# A nanobody against a DUF3224 domain-containing protein

The target was a DUF3224 domain-containing protein from Pseudomonadota: MQAKGTFDVQLPVHSVAPGTEAAQLSRKAIHKTFQGDLVANSLGEMLASLSTIPGSAGYVAMERVEGNLAGRPGSFVLMHFGIMDRGQRTLTIQVVPDSGTGELEGLSGTMEIDIRDGQHFYLFNYQLMPTR

The starting nanobody, numbered sequentially along its chain, was: QVQLVETGGGLVQPGGSLRLSCTASGFTFSQSIMTWYRQAPGKQRELVAVIDSNYDLTNYTDSVRGRFTISRDNTKNMVYLQMNSLKPEDTAVYYCNVYGSSSWGQGTQVTVSS

Predicted complex (target, then binder):
């Protein structure tokens, strides 16, 4: 099954964990609003490192999405693993196993993001497995 | 075609502050990684600061960390360098650039002298 649309995102800066400042990592909150086939909001966190070699970076993130997926109310968690290696980007976004709630119990899937002209587009490829 | 115009340089005493600006055109600014470099006479151009395209993540060379701040305004296609607690060793021509480009602006001279 496929769901597609857009999202708006805000990434407020937060302090890293006390005692870890010397690692010089970046921490940001995630606030998203999804439109289209997924009508939802999410809250999450991002931990990132941008290299002093331009074009190289990495981030991880977790976000809880709550709302309606193609007419099904519930929530789920997405995990992100993103790399930029001297300009070459890869990004994996997956549903955390068994994180689906409500009518989204048994949800699994992957999400792709495309950014065009400052707009964020998503394509969510998902399955709903029968639950017990 | 990439065009970069740096402004805001000048003569300042040690401990002073300057804000550099860069107007950028000829590429999709909001999707670009922007940088500041500097070059002192007789030295190689060195990275000063970098800001990413998607998350406004930043990094700095160690000699300026805590004193300089890179920022961007995607609505104006501008990148900035706020320079505080300036030292004589910060004296250089400062250049902005976009990752992947070999095109450079004229730069802006920063001179820190007592």
């Amino acid at each position: 099954m496929q769901a597609k649309g857009t999202f708006d995102v805000q990434l407020p800066v937060h302090s890293v964990a006390p005692g870890t400042e010397a690692a010089q990592l970046s921490r940001k909150a995630i606030h998203k609003t999804f439109q289209g086939d997924l009508v939802a909001n999410s809250l999450g966190e991002m931990l990132a490192s941008l290299s002093t070699i331009p074009g190289s970076a990495g981030y991880v993130a977790m976000e809880r999405v709550e709302g309606n997926l193609a007419g099904r109310p519930g929530s789920f968690v997405l995990m992100h693993f993103g790399i930029m290696d001297r300009g070459q980007r890869t990004l994996t976004i997956q549903v955390v196993p068994d994180s689906g709630t409500g009518e989204l119990e048994g949800l699994s899937g992957t999400m792709e993001i495309d950014i065009r002209d400052g707009q964020h587009f998503y394509l969510f490829n998902y399955q709903l497995m029968p639950t017990r | 075609q990439v065009q970069l115009v740096e402004t805001g340089g000048g003569l300042v005493q040690p401990g002073g502050s300057l804000r550099l600006s860069c107007t950028a055109s000829g590429f999709t600014f909001s999707q670009s990684i922007m940088t500041w470099y500097r070059q002192a006479p007789g030295k190689q151009r060195e990275l000063v600061a970098v800001i990413d395209s998607n998350y406004d993540l930043t990094n700095y060379t160690d000699s300026v960390r805590g004193r300089f701040t890179i920022s961007r305004d995607n609505t104006k296609n501008m990148v900035y360098l706020q320079m505080n607690s300036l030292k004589p060793e910060d004296t250089a021509v400062y250049y902005c650039n976009v990752y992947g480009s070999s095109s450079w602006g004229q730069g802006t001279q920063v001179t820190v002298s007592s």

All structures and outcomes here are computed predictions, untested by experiment.

## The CDR2 face

Tyr55Ile, in the binder's CDR2, ranked far worse than the starting design. The tyrosine had rested against target Leu11, Met46 and Tyr59, hydrogen-bonding to Tyr59 and, through its own backbone, to Lys28. With isoleucine there was no reliable binding pose, suggesting that a short, branched side chain could not replace the ring.

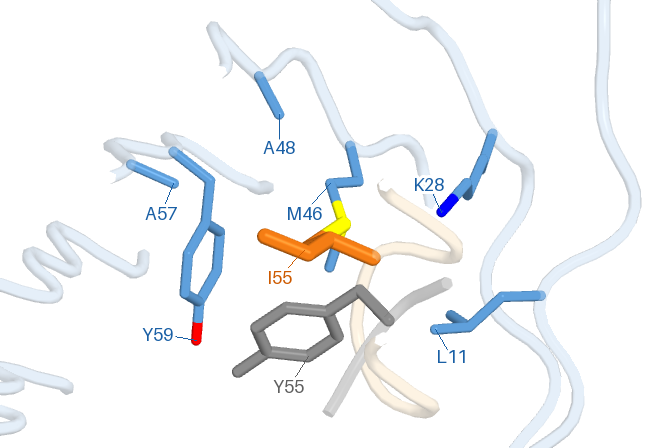
Tyr55Ile, with the old side chain gray, the new one orange, and target residues including Leu11, Met46 and Tyr59 blue. Dashes in these pictures mark polar contacts in a single prediction; the text counts only contacts that most of the models share.

Predicted affinity also fell sharply with Leu57Ile. The leucine had lain against target Lys28, Ala48 and Leu50, whereas the variant could not be placed with confidence. These isomers are similarly hydrophobic, so the position of the branch probably mattered.

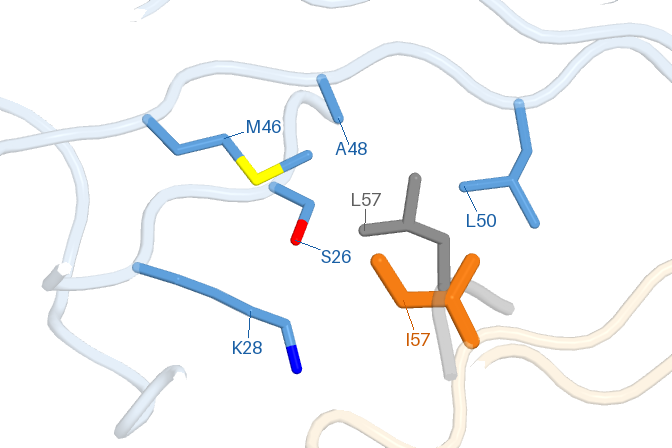
Leu57Ile beside target Lys28, Ala48 and Leu50.

The double swap Tyr55Gly/Asn59Phe scored far below the starting design. It removed both the ring at binder position 55 and the asparagine that hydrogen-bonded to the backbone of target Leu50. No dependable pose emerged, and this variant could not separate the two effects.

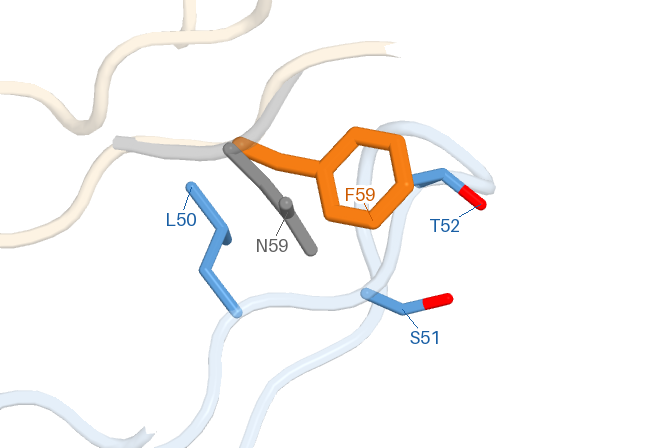
Asn59Phe from the double variant, laid onto the earlier pose near target Leu50, Ser51 and Thr52.

## CDR3 and the region around target Arg89

Tyr99Asp, in CDR3, was predicted to be strongly deleterious. The tyrosine had spanned two target loops, touching Pro54, Gly55, Arg86 and Gly87 and hydrogen-bonding to the Arg86 backbone. The variant's pose was uncertain, but a small, charged aspartate would be ill suited to covering that surface.

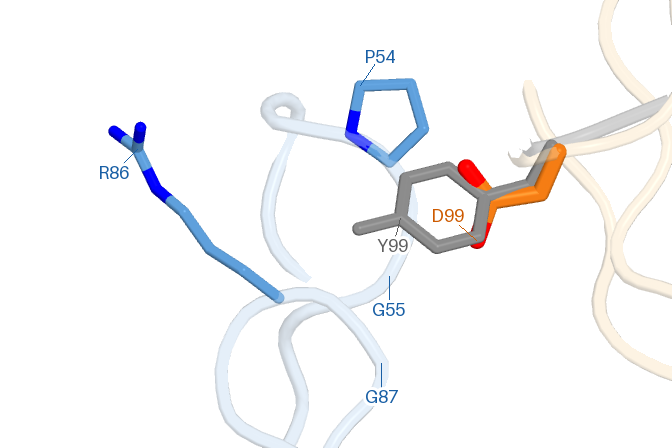
Tyr99Asp, superimposed on the earlier pose, with target Pro54, Gly55, Arg86 and Gly87.

With Asp52Glu in CDR2, predicted affinity rose, and this variant became the parent for subsequent swaps. Glutamate kept the contact with target Leu50 and added a salt bridge to Arg89, plausibly because its extra methylene extended the carboxylate's reach. Binder Leu57 also exchanged its contact with target Lys28 for one with Met46.

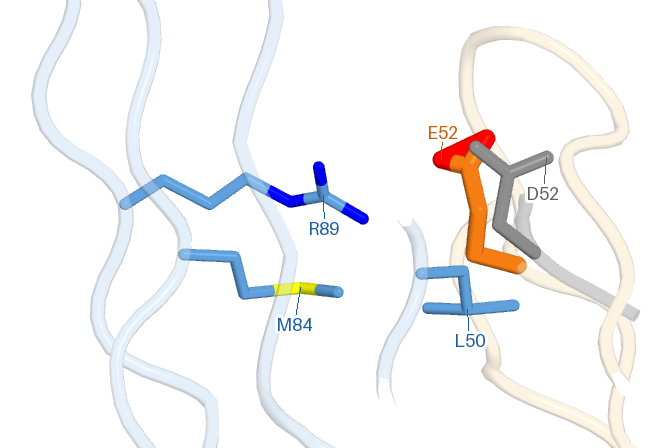
Asp52Glu with target Leu50, Met84 and Arg89.

Tyr99Phe came out far behind this parent in the prediction. Phenylalanine retained the ring that had met target Pro54, Gly55 and Arg86, yet gave no convincing pose. It lacks only the hydroxyl, which pointed to the hydrogen bond with the Arg86 backbone as important.

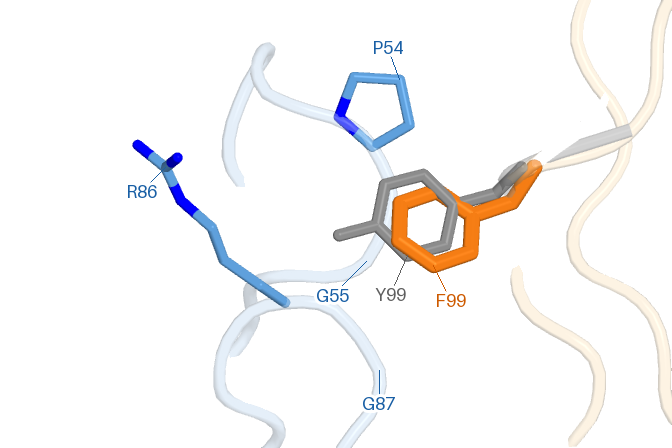
Tyr99Phe among target Pro54, Gly55, Arg86 and Gly87.

## CDR1, CDR3 and the target's loops

Phe29Ser, in CDR1, ranked better and was carried forward. The phenylalanine had made no consistent target contact, and serine only grazed Asp117. Elsewhere, binder Ile33 picked up target Gly55 and Tyr99 regained Gly87, while binder Thr35 and Val50 lost target Pro54 and the Glu52 salt bridge disappeared. This mixed exchange offered no clear explanation, though the loop may have settled differently.

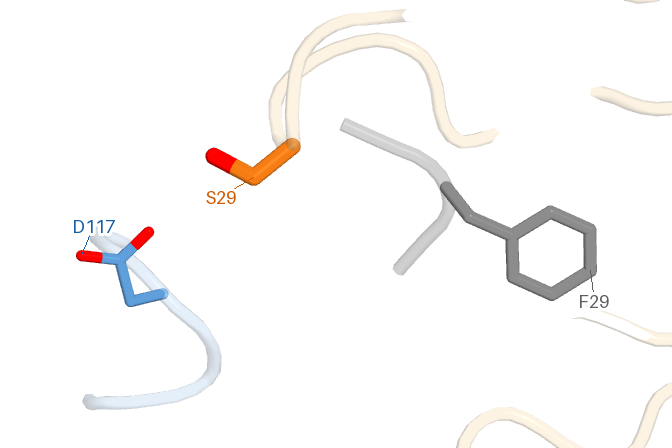
Phe29Ser near target Asp117, with the old binder laid onto the new pose.

Ser29Tyr scored below the parent. The faint touch on target Asp117 vanished, although binder Gln31 gained a backbone hydrogen bond to target Arg89 and binder Tyr55 a hydrogen bond to target Tyr59. Both aromatic residues tried at position 29 trailed serine, suggesting that bulk was unhelpful there.

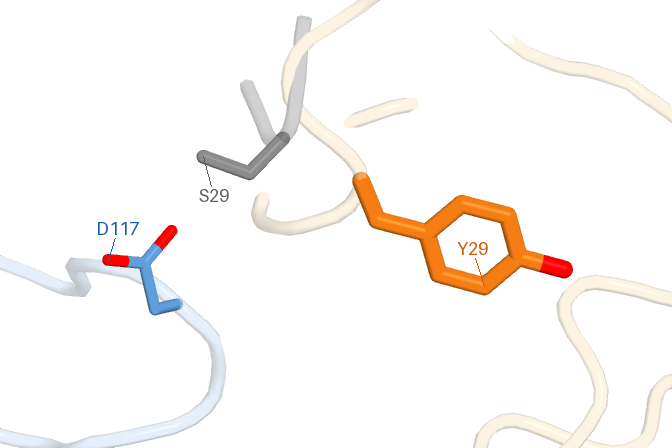
Ser29Tyr next to target Asp117.

Predicted affinity fell steeply with Tyr99Trp. Tryptophan still covered target Pro54, Gly55, Arg86 and Gly87, but hydrogen-bonded to the backbone of Pro54 instead of Arg86. Binder Leu47 lost target Pro54, and Tyr55 lost its backbone bond to target Lys28. The larger ring, with its differently placed donor, may have shifted the binder.

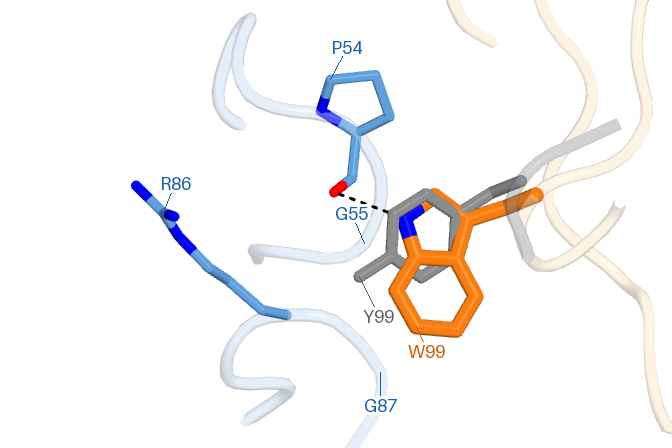
Tyr99Trp with target Pro54, Gly55, Arg86 and Gly87.

Ser32Thr was predicted to be beneficial and joined the parent. Both residues hydrogen-bonded to target Arg89, so the contacts did not account for the gain. Threonine's added methyl might have restricted the side chain to a useful orientation.

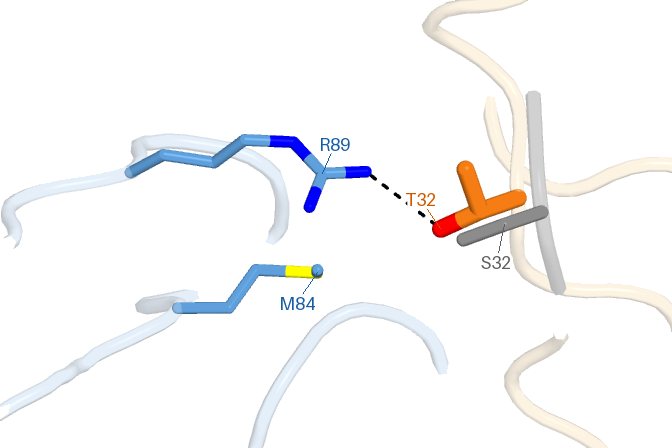
Ser32Thr beside target Met84 and Arg89.

## Around target Leu50 and Ile115

Asn59Phe, this time alone, ranked far worse than the parent. Phenylalanine touched target Leu50 and kept the contact with Thr52, but could not reproduce asparagine's hydrogen bond to the Leu50 backbone. Binder Ser30 lost its backbone bond to target Arg89, Leu47 left target Thr52, and Glu52 left target Leu50. A restored Glu52 salt bridge and added hydrophobic contacts from binder Val50 and Leu57 apparently could not compensate.

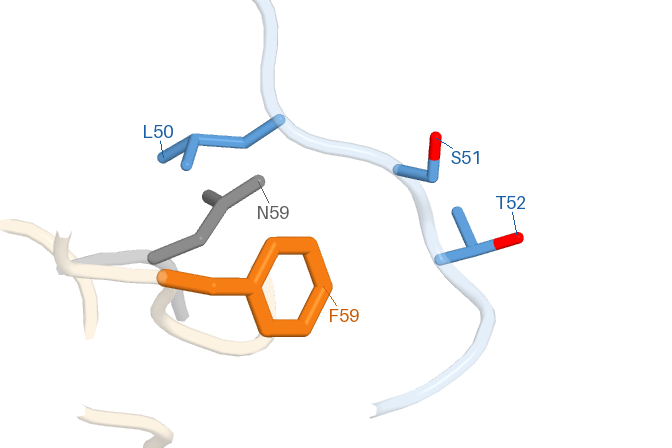
Asn59Phe alongside target Leu50, Ser51 and Thr52.

Tyr55Phe/Asn59Ile was predicted to be severely deleterious. The swaps removed the groups that had hydrogen-bonded to target Tyr59 and the Leu50 backbone, leaving the binding arrangement unresolved. Either loss could have been responsible, so the value of the Tyr55 hydroxyl alone remained unknown.

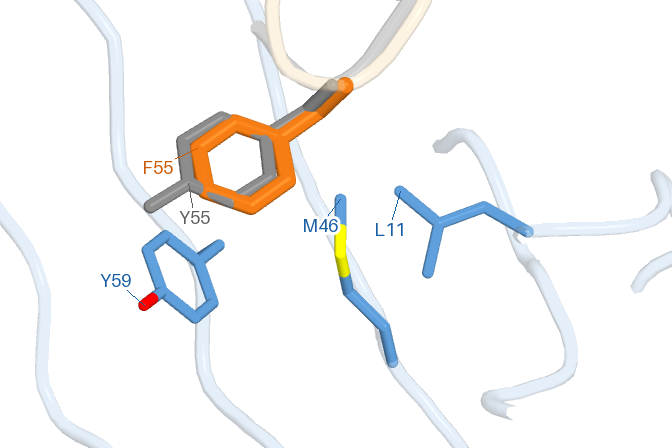
Tyr55Phe from the double variant, with target Leu11, Met46 and Tyr59.

In the prediction, Asn54Phe came out behind the parent. The ring preserved asparagine's contact with target Ile115 and reached His120, while binder Ser29 gained a hydrogen bond to the Ile115 backbone. These additions did not explain the decline. Asparagine may simply have suited the CDR2 turn better.

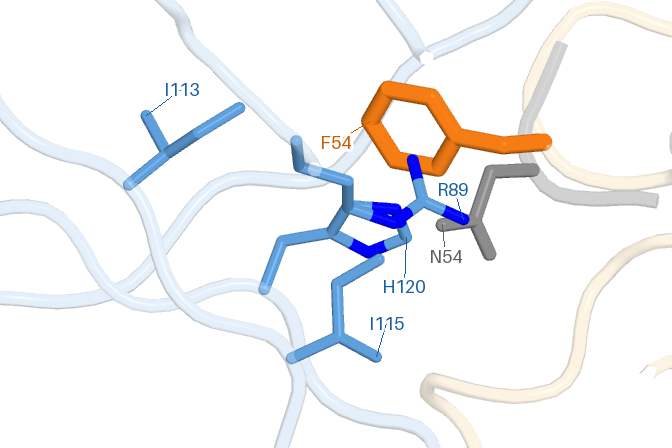
Asn54Phe near target Arg89, Ile113, Ile115 and His120.

Ile33Tyr scored far below the parent. Tyrosine retained isoleucine's contacts with target Gly55 and Met84, added Leu50 and Pro54, and hydrogen-bonded to the backbones of Ser51 and Ile53. Nothing in these contacts accounted for the drop, but fitting in a large side chain can carry costs in strain or in stripping water from polar groups.

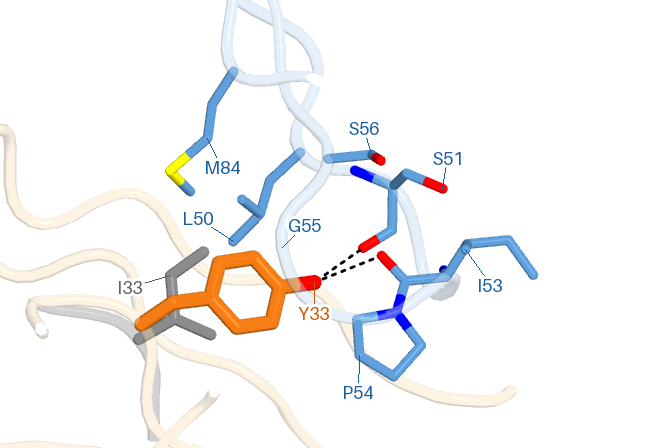
Ile33Tyr with target Leu50, Ser51, Ile53, Pro54, Gly55 and Met84.

Glu52Gly brought a large fall in predicted affinity. In this parent the glutamate leaned on target Leu50 without a salt bridge, and the glycine variant had no trustworthy pose. Lost packing, a more flexible CDR2 or the absence of negative charge near target Arg89 could each have contributed.

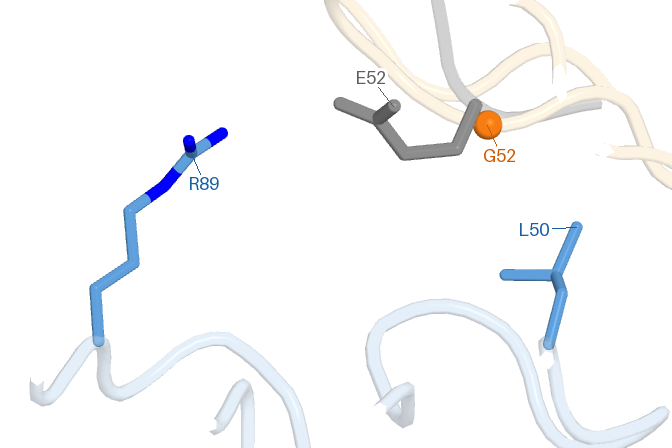
Glu52Gly beside target Leu50 and Arg89.

Val50Ile/Gly100Asp scored above the parent, and both swaps were kept. Isoleucine held valine's contact with target Leu50 and extended to Pro54, while binder position 100 had no persistent target contact before or after. Binder Ile33 and Tyr99 lost target Gly55 and Gly87, respectively. Better hydrophobic filling was a plausible cause, but neither swap was tested alone.

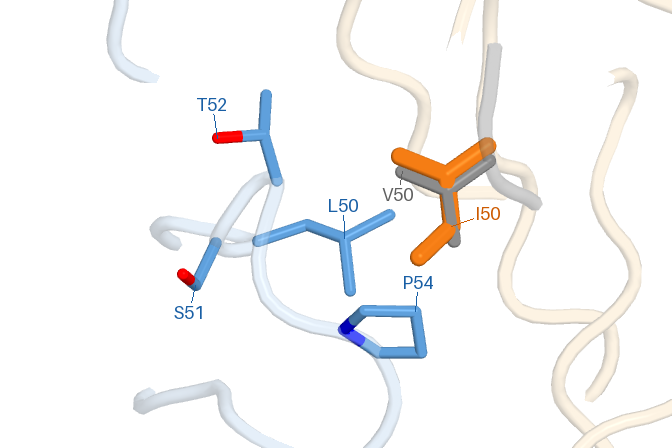
Val50Ile from the double variant, with target Leu50, Ser51, Thr52 and Pro54.

## The whole interface

The best design combined Phe29Ser/Ser32Thr/Val50Ile/Asp52Glu/Gly100Asp. It ranked far better than the start and had a confidently predicted interface.

Its sequence was: QVQLVETGGGLVQPGGSLRLSCTASGFTSSQTIMTWYRQAPGKQRELVAIIESNYDLTNYTDSVRGRFTISRDNTKNMVYLQMNSLKPEDTAVYYCNVYDSSSWGQGTQVTVSS

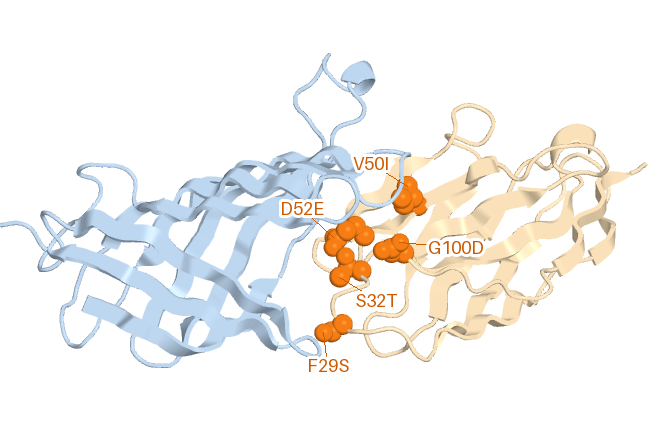
The final complex, with the target pale blue, the binder pale orange and side chains that differ from the start as orange spheres.

Against this target, the predictions favored two binder tyrosines as anchors: Tyr55 on target Leu11, Met46 and Tyr59, and Tyr99 across the Pro54 and Arg86 loops, bonded to the Arg86 backbone. Around target Leu50, they favored leucine's shape at binder position 57, asparagine's hydrogen bond at 59 and glutamate at 52, with isoleucine at 50 supported only in combination with Asp100. In CDR1, they preferred a small serine at 29, threonine at 32 facing target Arg89, and isoleucine over tyrosine at 33 against target Met84.

The predictions argued against replacing either anchor, shifting the branch at 57, putting glycine at 52, or placing aromatic rings at 29, 33, 54 or 59. Modest changes in side-chain length at the contact surface fared better than new rings, even when those rings touched more of the target.